Editing a helical minibinder against RidA

The target was the bacterial enamine deaminase RidA: MTQRHTINPDGLFDSLQYGFSQAMMVEGGRRLLLSGQVGVDENEKTVEGGIGAQTVKALDNIDYLLKQAGGDLSHVVMLRIYIAEAARDDQRPITEALRRAFPSNPPPSSWIIVTGLSLPEWLIEIEAEAVLP

The starting binder had 66 residues: GEEEKKAYKEALEIIKERQLYYSDIIFELGDKDDRTEEEEALYKASKAIRQALNKAYEIVFNALYN

A model of the two together, with the target as the first chain:
């Protein structure tokens, strides 16, 4: 039996307003570990529109990959978000994208500023873990 | 069965819509520097309602999960 629930205690800040939960407990299921996704299409062409567009595309790539395994974004249980230094002051579009992609009981996430990603035009990379029944 | 699965999916959509409604209220009010007494009461009530909705979502989601 697969079970999960979020944990958002009053003693920690309200992370839900930023699109993530403080913790998620998972019991059972099949773990799906995804490579970090960036805002590129199937030809590795980076989408136009800055970190907002790249975030949406990266999440779309995650959803697409989950669908190949019979899941969708609702099965994500953890996100690690790597933000290029060049975009450190432009993080609101990330929150907006997360709130749309995970409108209910969002997964926990870490948001880490890094010097850069594998190509200089990549502003965000999102590493996801999911659990499928 | 397929009928139960459909009912659970419909329930999740209803709960999600209410979660989004209160999430928007909380986001907007949380961004304010000084909330009025009325706004503070709405902020606290909305957080309590979100907590209840999140718990309801989890129950239904876990039922559908299996």
């Amino acid at each position: 039996m697969t079970q999960r629930h979020t944990i958002n205690p009053d003693g920690l800040f309200d992370s839900l307003q930023y699109g993530f939960s403080q913790a998620m407990m998972v019991e059972g299921g099949r773990r799906l570990l995804l490579s970090g996704q960036v805002g590129v299409d199937e030809n590795e062409k980076t989408v136009e529109g800055g970190i907002g567009a790249q975030t949406v595309k990266a999440l779309d790539n995650i959803d697409y990959l989950l669908k190949q395994a019979g899941g969708d974004l609702s099965h994500v249980v953890m996100l690690r978000i790597y933000i290029a230094e060049a975009a450190r002051d432009d993080q609101r579009p990330i929150t907006e994208a997360l709130r749309r992609a995970f409108p209910s009981n969002p997964p926990p996430s870490s948001w880490i500023i890094v010097t850069g990603l594998s190509l200089p035009e990549w502003l965000i990379e999102i590493e996801a873990e999911a659990v499928l029944p | 069965g397929e009928e139960e699965k459909k009912a659970y999916k419909e329930a999740l959509e209803i709960i999600k819509e209410r979660q989004l409604y209160y999430s928007d209220i909380i986001f907007e009010l949380g961004d304010k520097d000084d909330r009025t007494e009325e706004e503070e009461a709405l902020y606290k009530a909305s957080k309590a309602i979100r907590q209840a909705l999140n718990k309801a979502y989890e129950i239904v989601f876990n039922a559908l999960y299996n």

The site included the target's N-terminal segment, a patch around D14 and L16, a helix bearing R92, R99 and R100, and the loop from P103 to N105. Binder helix 1 lay against the arginine-bearing helix and the loop, while helix 2 ran from the patch toward the target's N terminus. All structures and outcomes here were computed, and none came from an assay. Each step edited the best design so far, called the incumbent, and only improvements were carried forward.

The first step made R50N/N54I in helix 2. R50 had formed a salt bridge with target D14 and touched target L16, while N54 had met target N105. Here the pair lowered predicted binding. I54 preserved the contacts at its position, but N50 found no steady partner, so the loss probably arose at position 50.

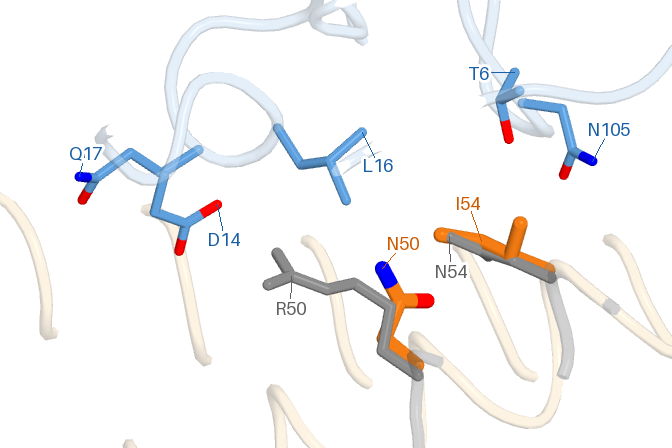
R50N/N54I near target D14, L16 and N105, with old side chains gray, new ones orange and target residues blue. Only one of the repeated predictions is pictured each time, with dashes for its possible hydrogen bonds; some don't hold up in repeat predictions, and the text doesn't count them.

The next step, R50F, replaced the same arginine beside target D14 and L16. Carrying this edit, the binder was predicted to be stronger, and it became the incumbent. F50 gave up the salt bridge but rested against target L16, while binder L20 and D24 gained contacts with target R100. An aromatic ring apparently suited the nonpolar leucine surface better than a flexible, charged chain.

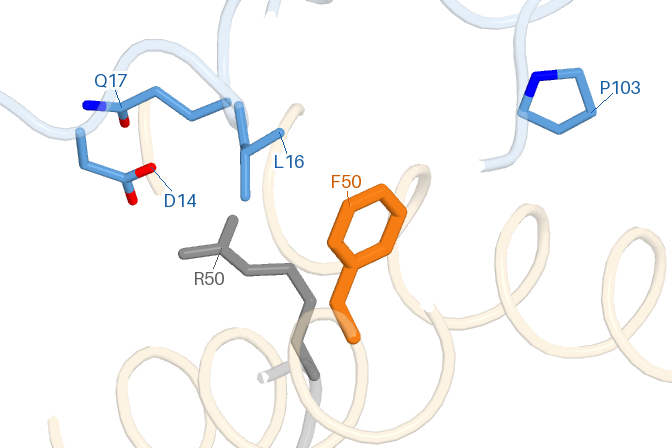
R50F beside target D14 and L16.

E58D shortened a helix 2 glutamate that had hydrogen-bonded to target H5 and the backbone of target H5 and T6. Predicted binding, given this edit, dropped. D58 still touched the histidine but traded those bonds for one to target N105, suggesting that aspartate was too short to bond with the strand.

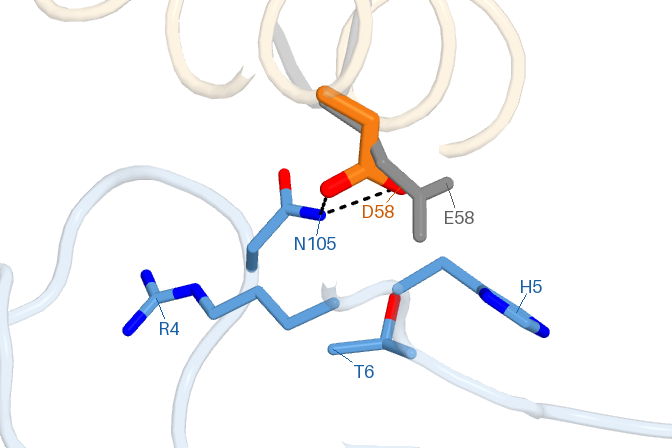
E58D near target H5, T6 and N105.

Q19N/D31E changed helix 1, where Q19 had hydrogen-bonded to target S104 and D31 had paired with target R92. Here the edits raised predicted binding, and both were kept. N19 retained the hydrogen bond and added packing against target P103, while E31 maintained the salt bridge. The shorter amide may have fitted the loop more closely, although this step did not separate the edits.

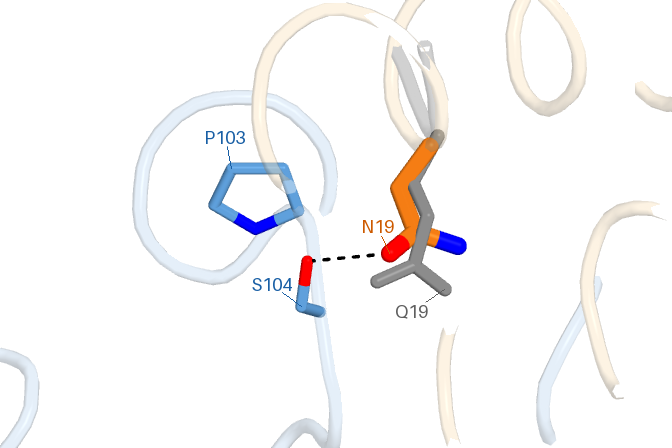
Q19N beside target P103 and S104.

N19K/E31D revisited those positions, then in contact with target P103, S104 and R92. The resulting binder was expected to be far weaker than the incumbent, and no reliable bound arrangement emerged. Since aspartate had already been tolerated at position 31, the likelier cause was a long, charged lysine against the loop.

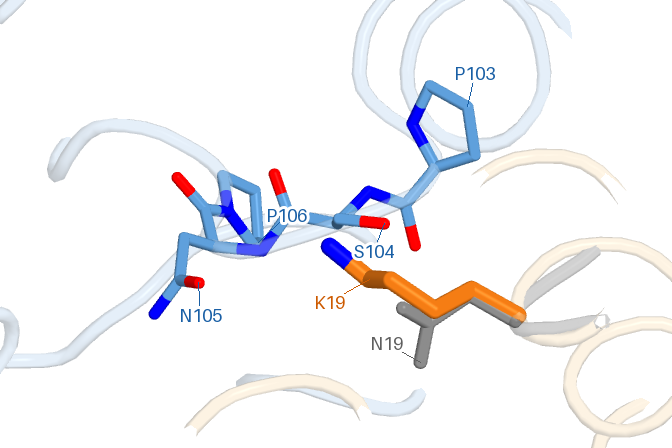
N19K, laid onto the earlier design's pose, near target P103 and S104.

E31D/A56V shortened the partner of target R92 and enlarged a helix 2 alanine that had no steady target contact. Computed binding stayed about level. D31 made the same salt bridge, and V56 remained out of contact. Either acid seemed adequate at position 31, which pointed to N19 as the source of the earlier gain.

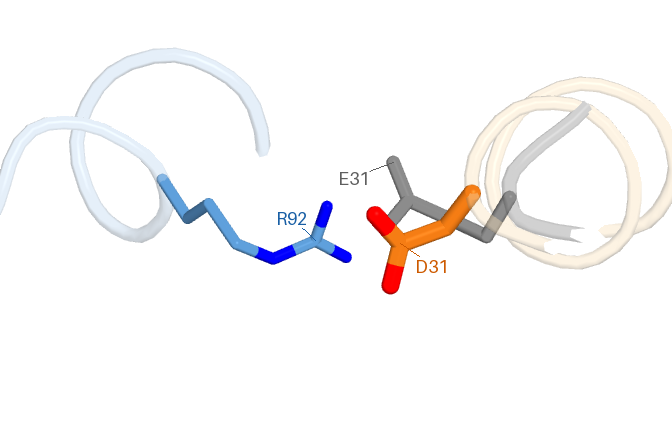
E31D beside target R92.

S23D/N62R altered both helices. S23 had hydrogen-bonded to target R99, while N62 had touched target Q3 and bonded to the backbone of target R4. Here the pair sharply lowered predicted binding. The binder could not be placed with confidence, so no contacts explained the loss. Either new charge might have disrupted a closely fitted polar contact.

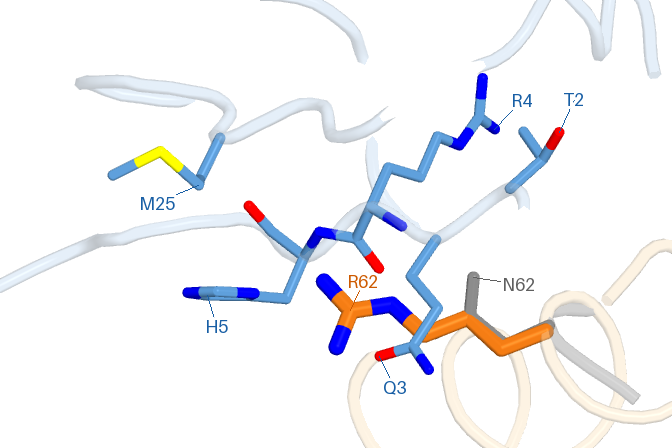
N62R, laid onto the earlier design's pose, near target Q3 and R4.

F61Y added a hydroxyl to a helix 2 ring that had lain against target R4 and S74. Carrying it, the binder was predicted to be much like the incumbent. Y61 kept the arginine contact but not the serine contact, and the hydroxyl apparently contributed little.

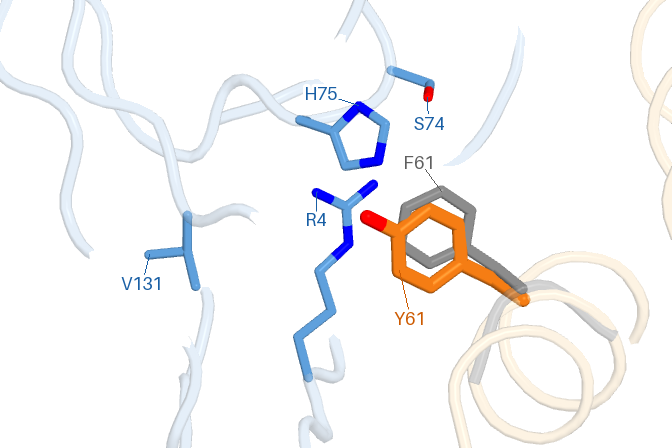
F61Y near target R4 and S74.

E58S/F61P replaced that ring along with the glutamate resting on target H5. Modelled binding dropped steeply. S58 found hydrogen bonds to target N105 and the backbone of target R4, but P61 had no steady contact, and binder D24 lost its bridge to target R100. Proline lacks the backbone hydrogen that a helix uses for bonding, so distortion may have compounded the loss of the ring.

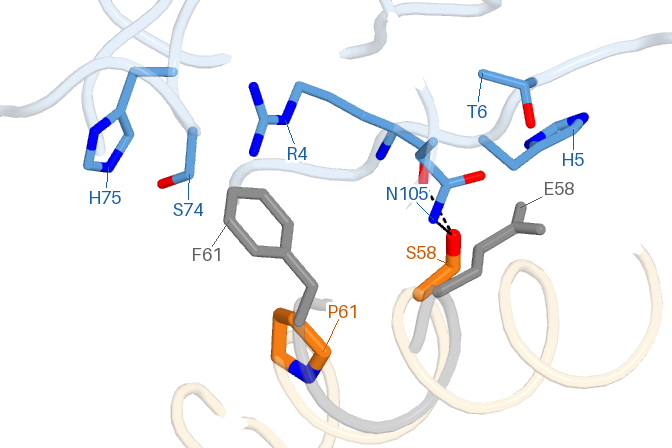
E58S/F61P near target R4, H5, S74 and N105.

Q51F replaced a helix 2 glutamine that had leaned on target L16. Here the edit kept predicted binding about steady. F51 only grazed target N8 and L16, so a second ring at this patch probably buried little extra surface.

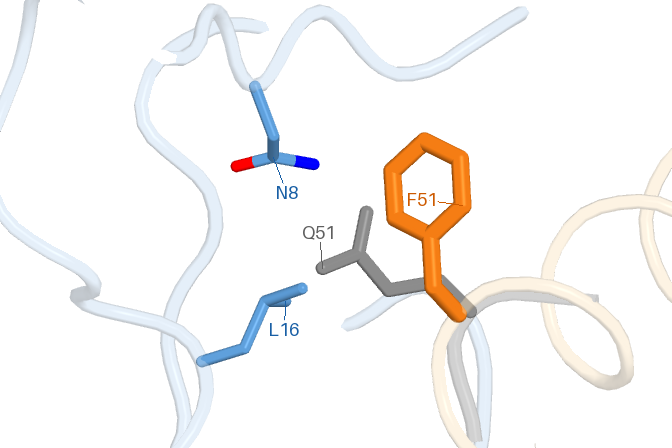
Q51F near target N8 and L16.

F50Y modified the neighboring ring, which also sat on target L16. With tyrosine, the binder was expected to be about as strong as the incumbent. Y50 preserved the packing and hydrogen-bonded to the backbone of target P103. That bond may merely have repaid the cost of removing water from the hydroxyl.

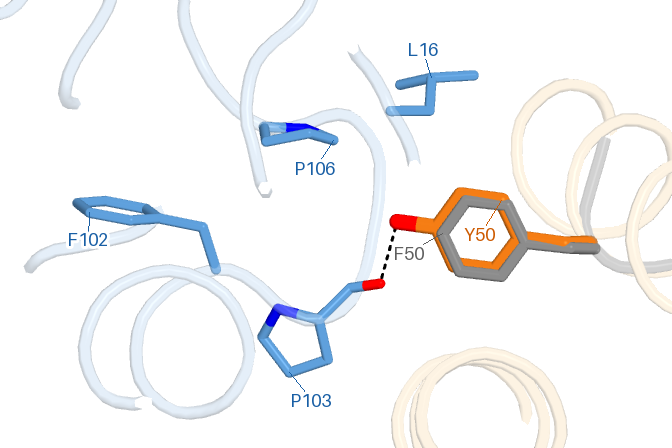
F50Y near target L16 and P103.

S23E/F50L exchanged the serine bonded to target R99 and the ring on target L16. Predicted binding fell a long way. E23 kept the backbone bond and touched target P103, but lost the side-chain bond without forming a salt bridge. L50 had no steady contact, suggesting that being nonpolar was insufficient there. Either edit could have caused the fall.

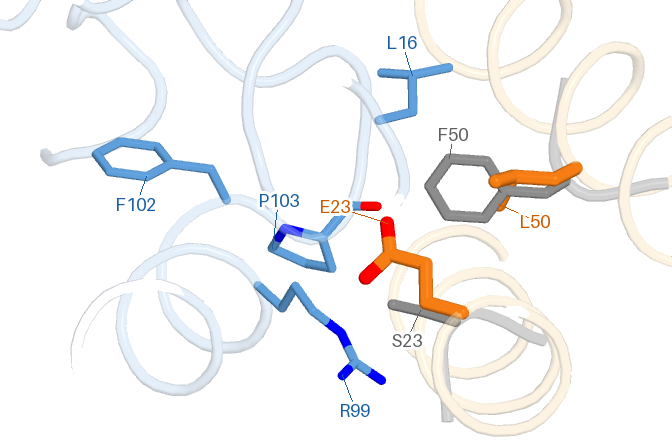
S23E/F50L near target L16, R99 and P103.

S23W/D24I replaced the same serine and the aspartate that had paired with target R99 and R100. Here the edits greatly lowered computed binding and left no dependable model of the complex. Bulky, nonpolar side chains plausibly crowded the arginines while depriving them of polar partners.

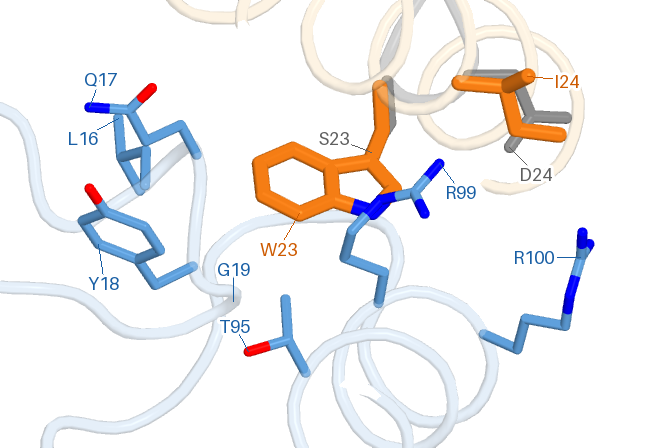
S23W/D24I, laid onto the earlier design's pose, near target R99 and R100.

S23A/F27R removed the hydroxyl bonded to target R99 and a helix 1 ring that had covered target R92, T95 and R99. Carrying both edits, the binder was predicted to be weaker than the incumbent. A23 kept only the backbone bond. R27 paired with target E96 but sat close to target R92, R99 and R100, where repulsion probably outweighed the new bridge.

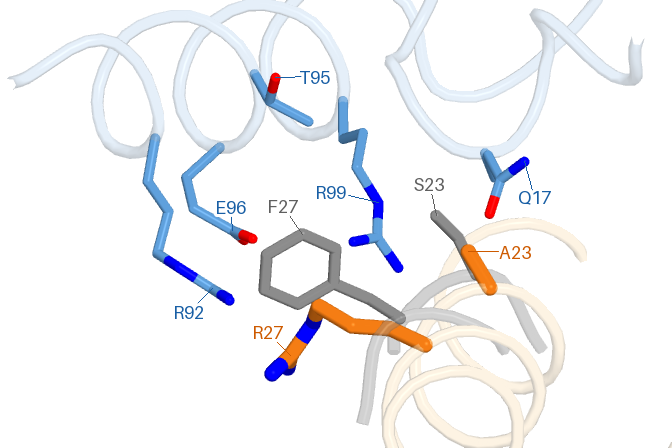
S23A/F27R near target R92, E96 and R99.

Q51N shortened the glutamine against target L16. Predicted binding, given this edit, stayed roughly level. N51 scarcely reached the leucine, implying that the glutamine's packing had been worth little.

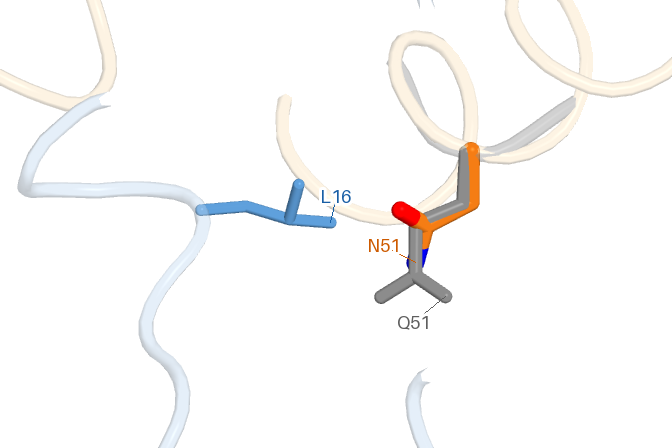
Q51N beside target L16.

Q51R/Y65L changed that glutamine again, together with a tyrosine at the end of helix 2 that had touched target H75 and P133. Here the pair raised predicted binding and entered the incumbent. R51 stayed against target L16, formed a salt bridge with target D14 and bonded to the backbone of target N8. L65 settled against target T2, R4 and P133. Arginine's reach and charge, leucine's fit, or both could have supplied the gain.

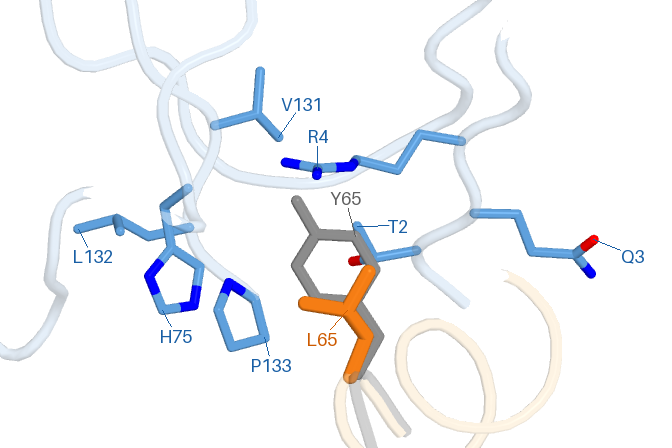
Y65L near target T2, R4, H75 and P133.

I15Y/K16V edited helix 1, where I15 had brushed target S104 and K16 had rested on target P103. The resulting binder was predicted to be little different from the incumbent. Y15 remained marginal and V16 still touched the proline, which apparently needed only a hydrocarbon surface.

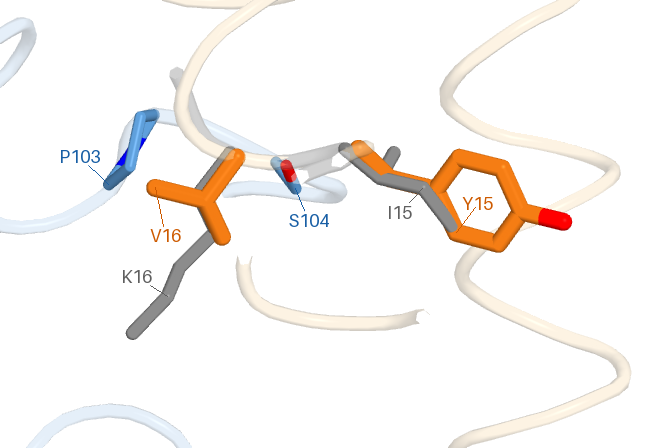
I15Y/K16V near target P103 and S104.

D24S/N66M replaced the partner of target R99 and R100 and the terminal asparagine, which had touched target M1 and bonded to the backbone of target T2. Computed binding dropped. S24 made only glancing contact with target R99, and M66 kept the packing without the hydrogen bond. The lost salt bridges were a likely cause, although the terminal bond may also have mattered.

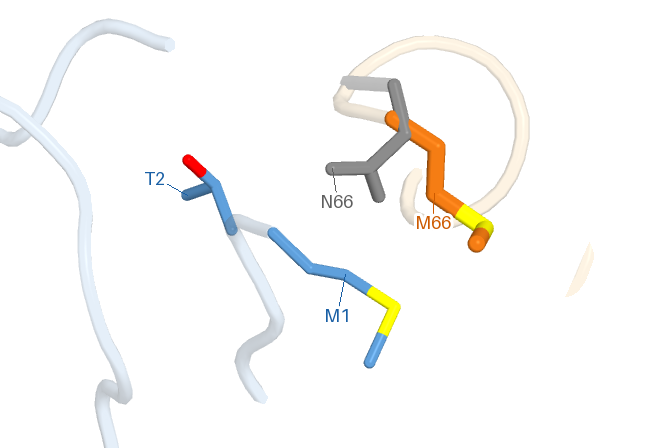
N66M beside target M1 and T2.

The best design carried Q19N/D31E/R50F/Q51R/Y65L and was predicted to bind far better than the start, with a confidently modelled interface: GEEEKKAYKEALEIIKERNLYYSDIIFELGEKDDRTEEEEALYKASKAIFRALNKAYEIVFNALLN

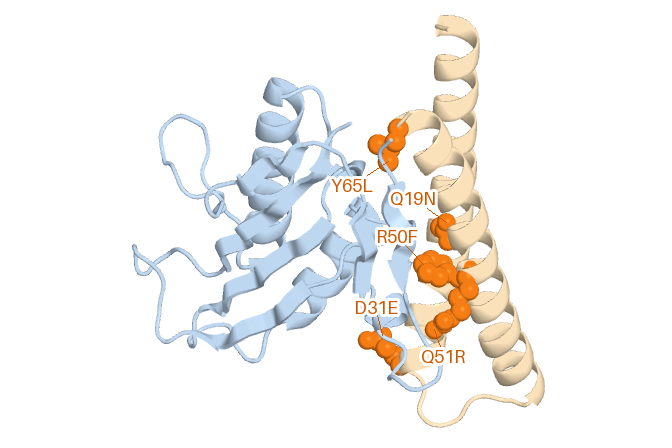
The final complex, with the target pale blue, the binder pale orange and side chains that differ from the start as orange spheres.

On binder helix 1, the predictions favored complementing the target's arginines with a small, hydrogen-bonding serine at 23, aspartate at 24, phenylalanine at 27 and either acid at 31. Asparagine at 19 appeared to suit the adjoining target loop. On helix 2, they favored an aromatic ring at 50 against target L16, glutamate over aspartate at 58, and a ring at 61 against target R4. Arginine at 51 and leucine at 65 were favored as a pair, while the retained asparagines at 62 and 66 bonded to the target's N-terminal backbone.

The predictions disfavored designs with positive charge at binder positions 19, 27 or 62, acidic or bulky residues at 23, no acid at 24, or proline at 61. Each of these warnings came from paired edits, so blame on any single residue remained an inference.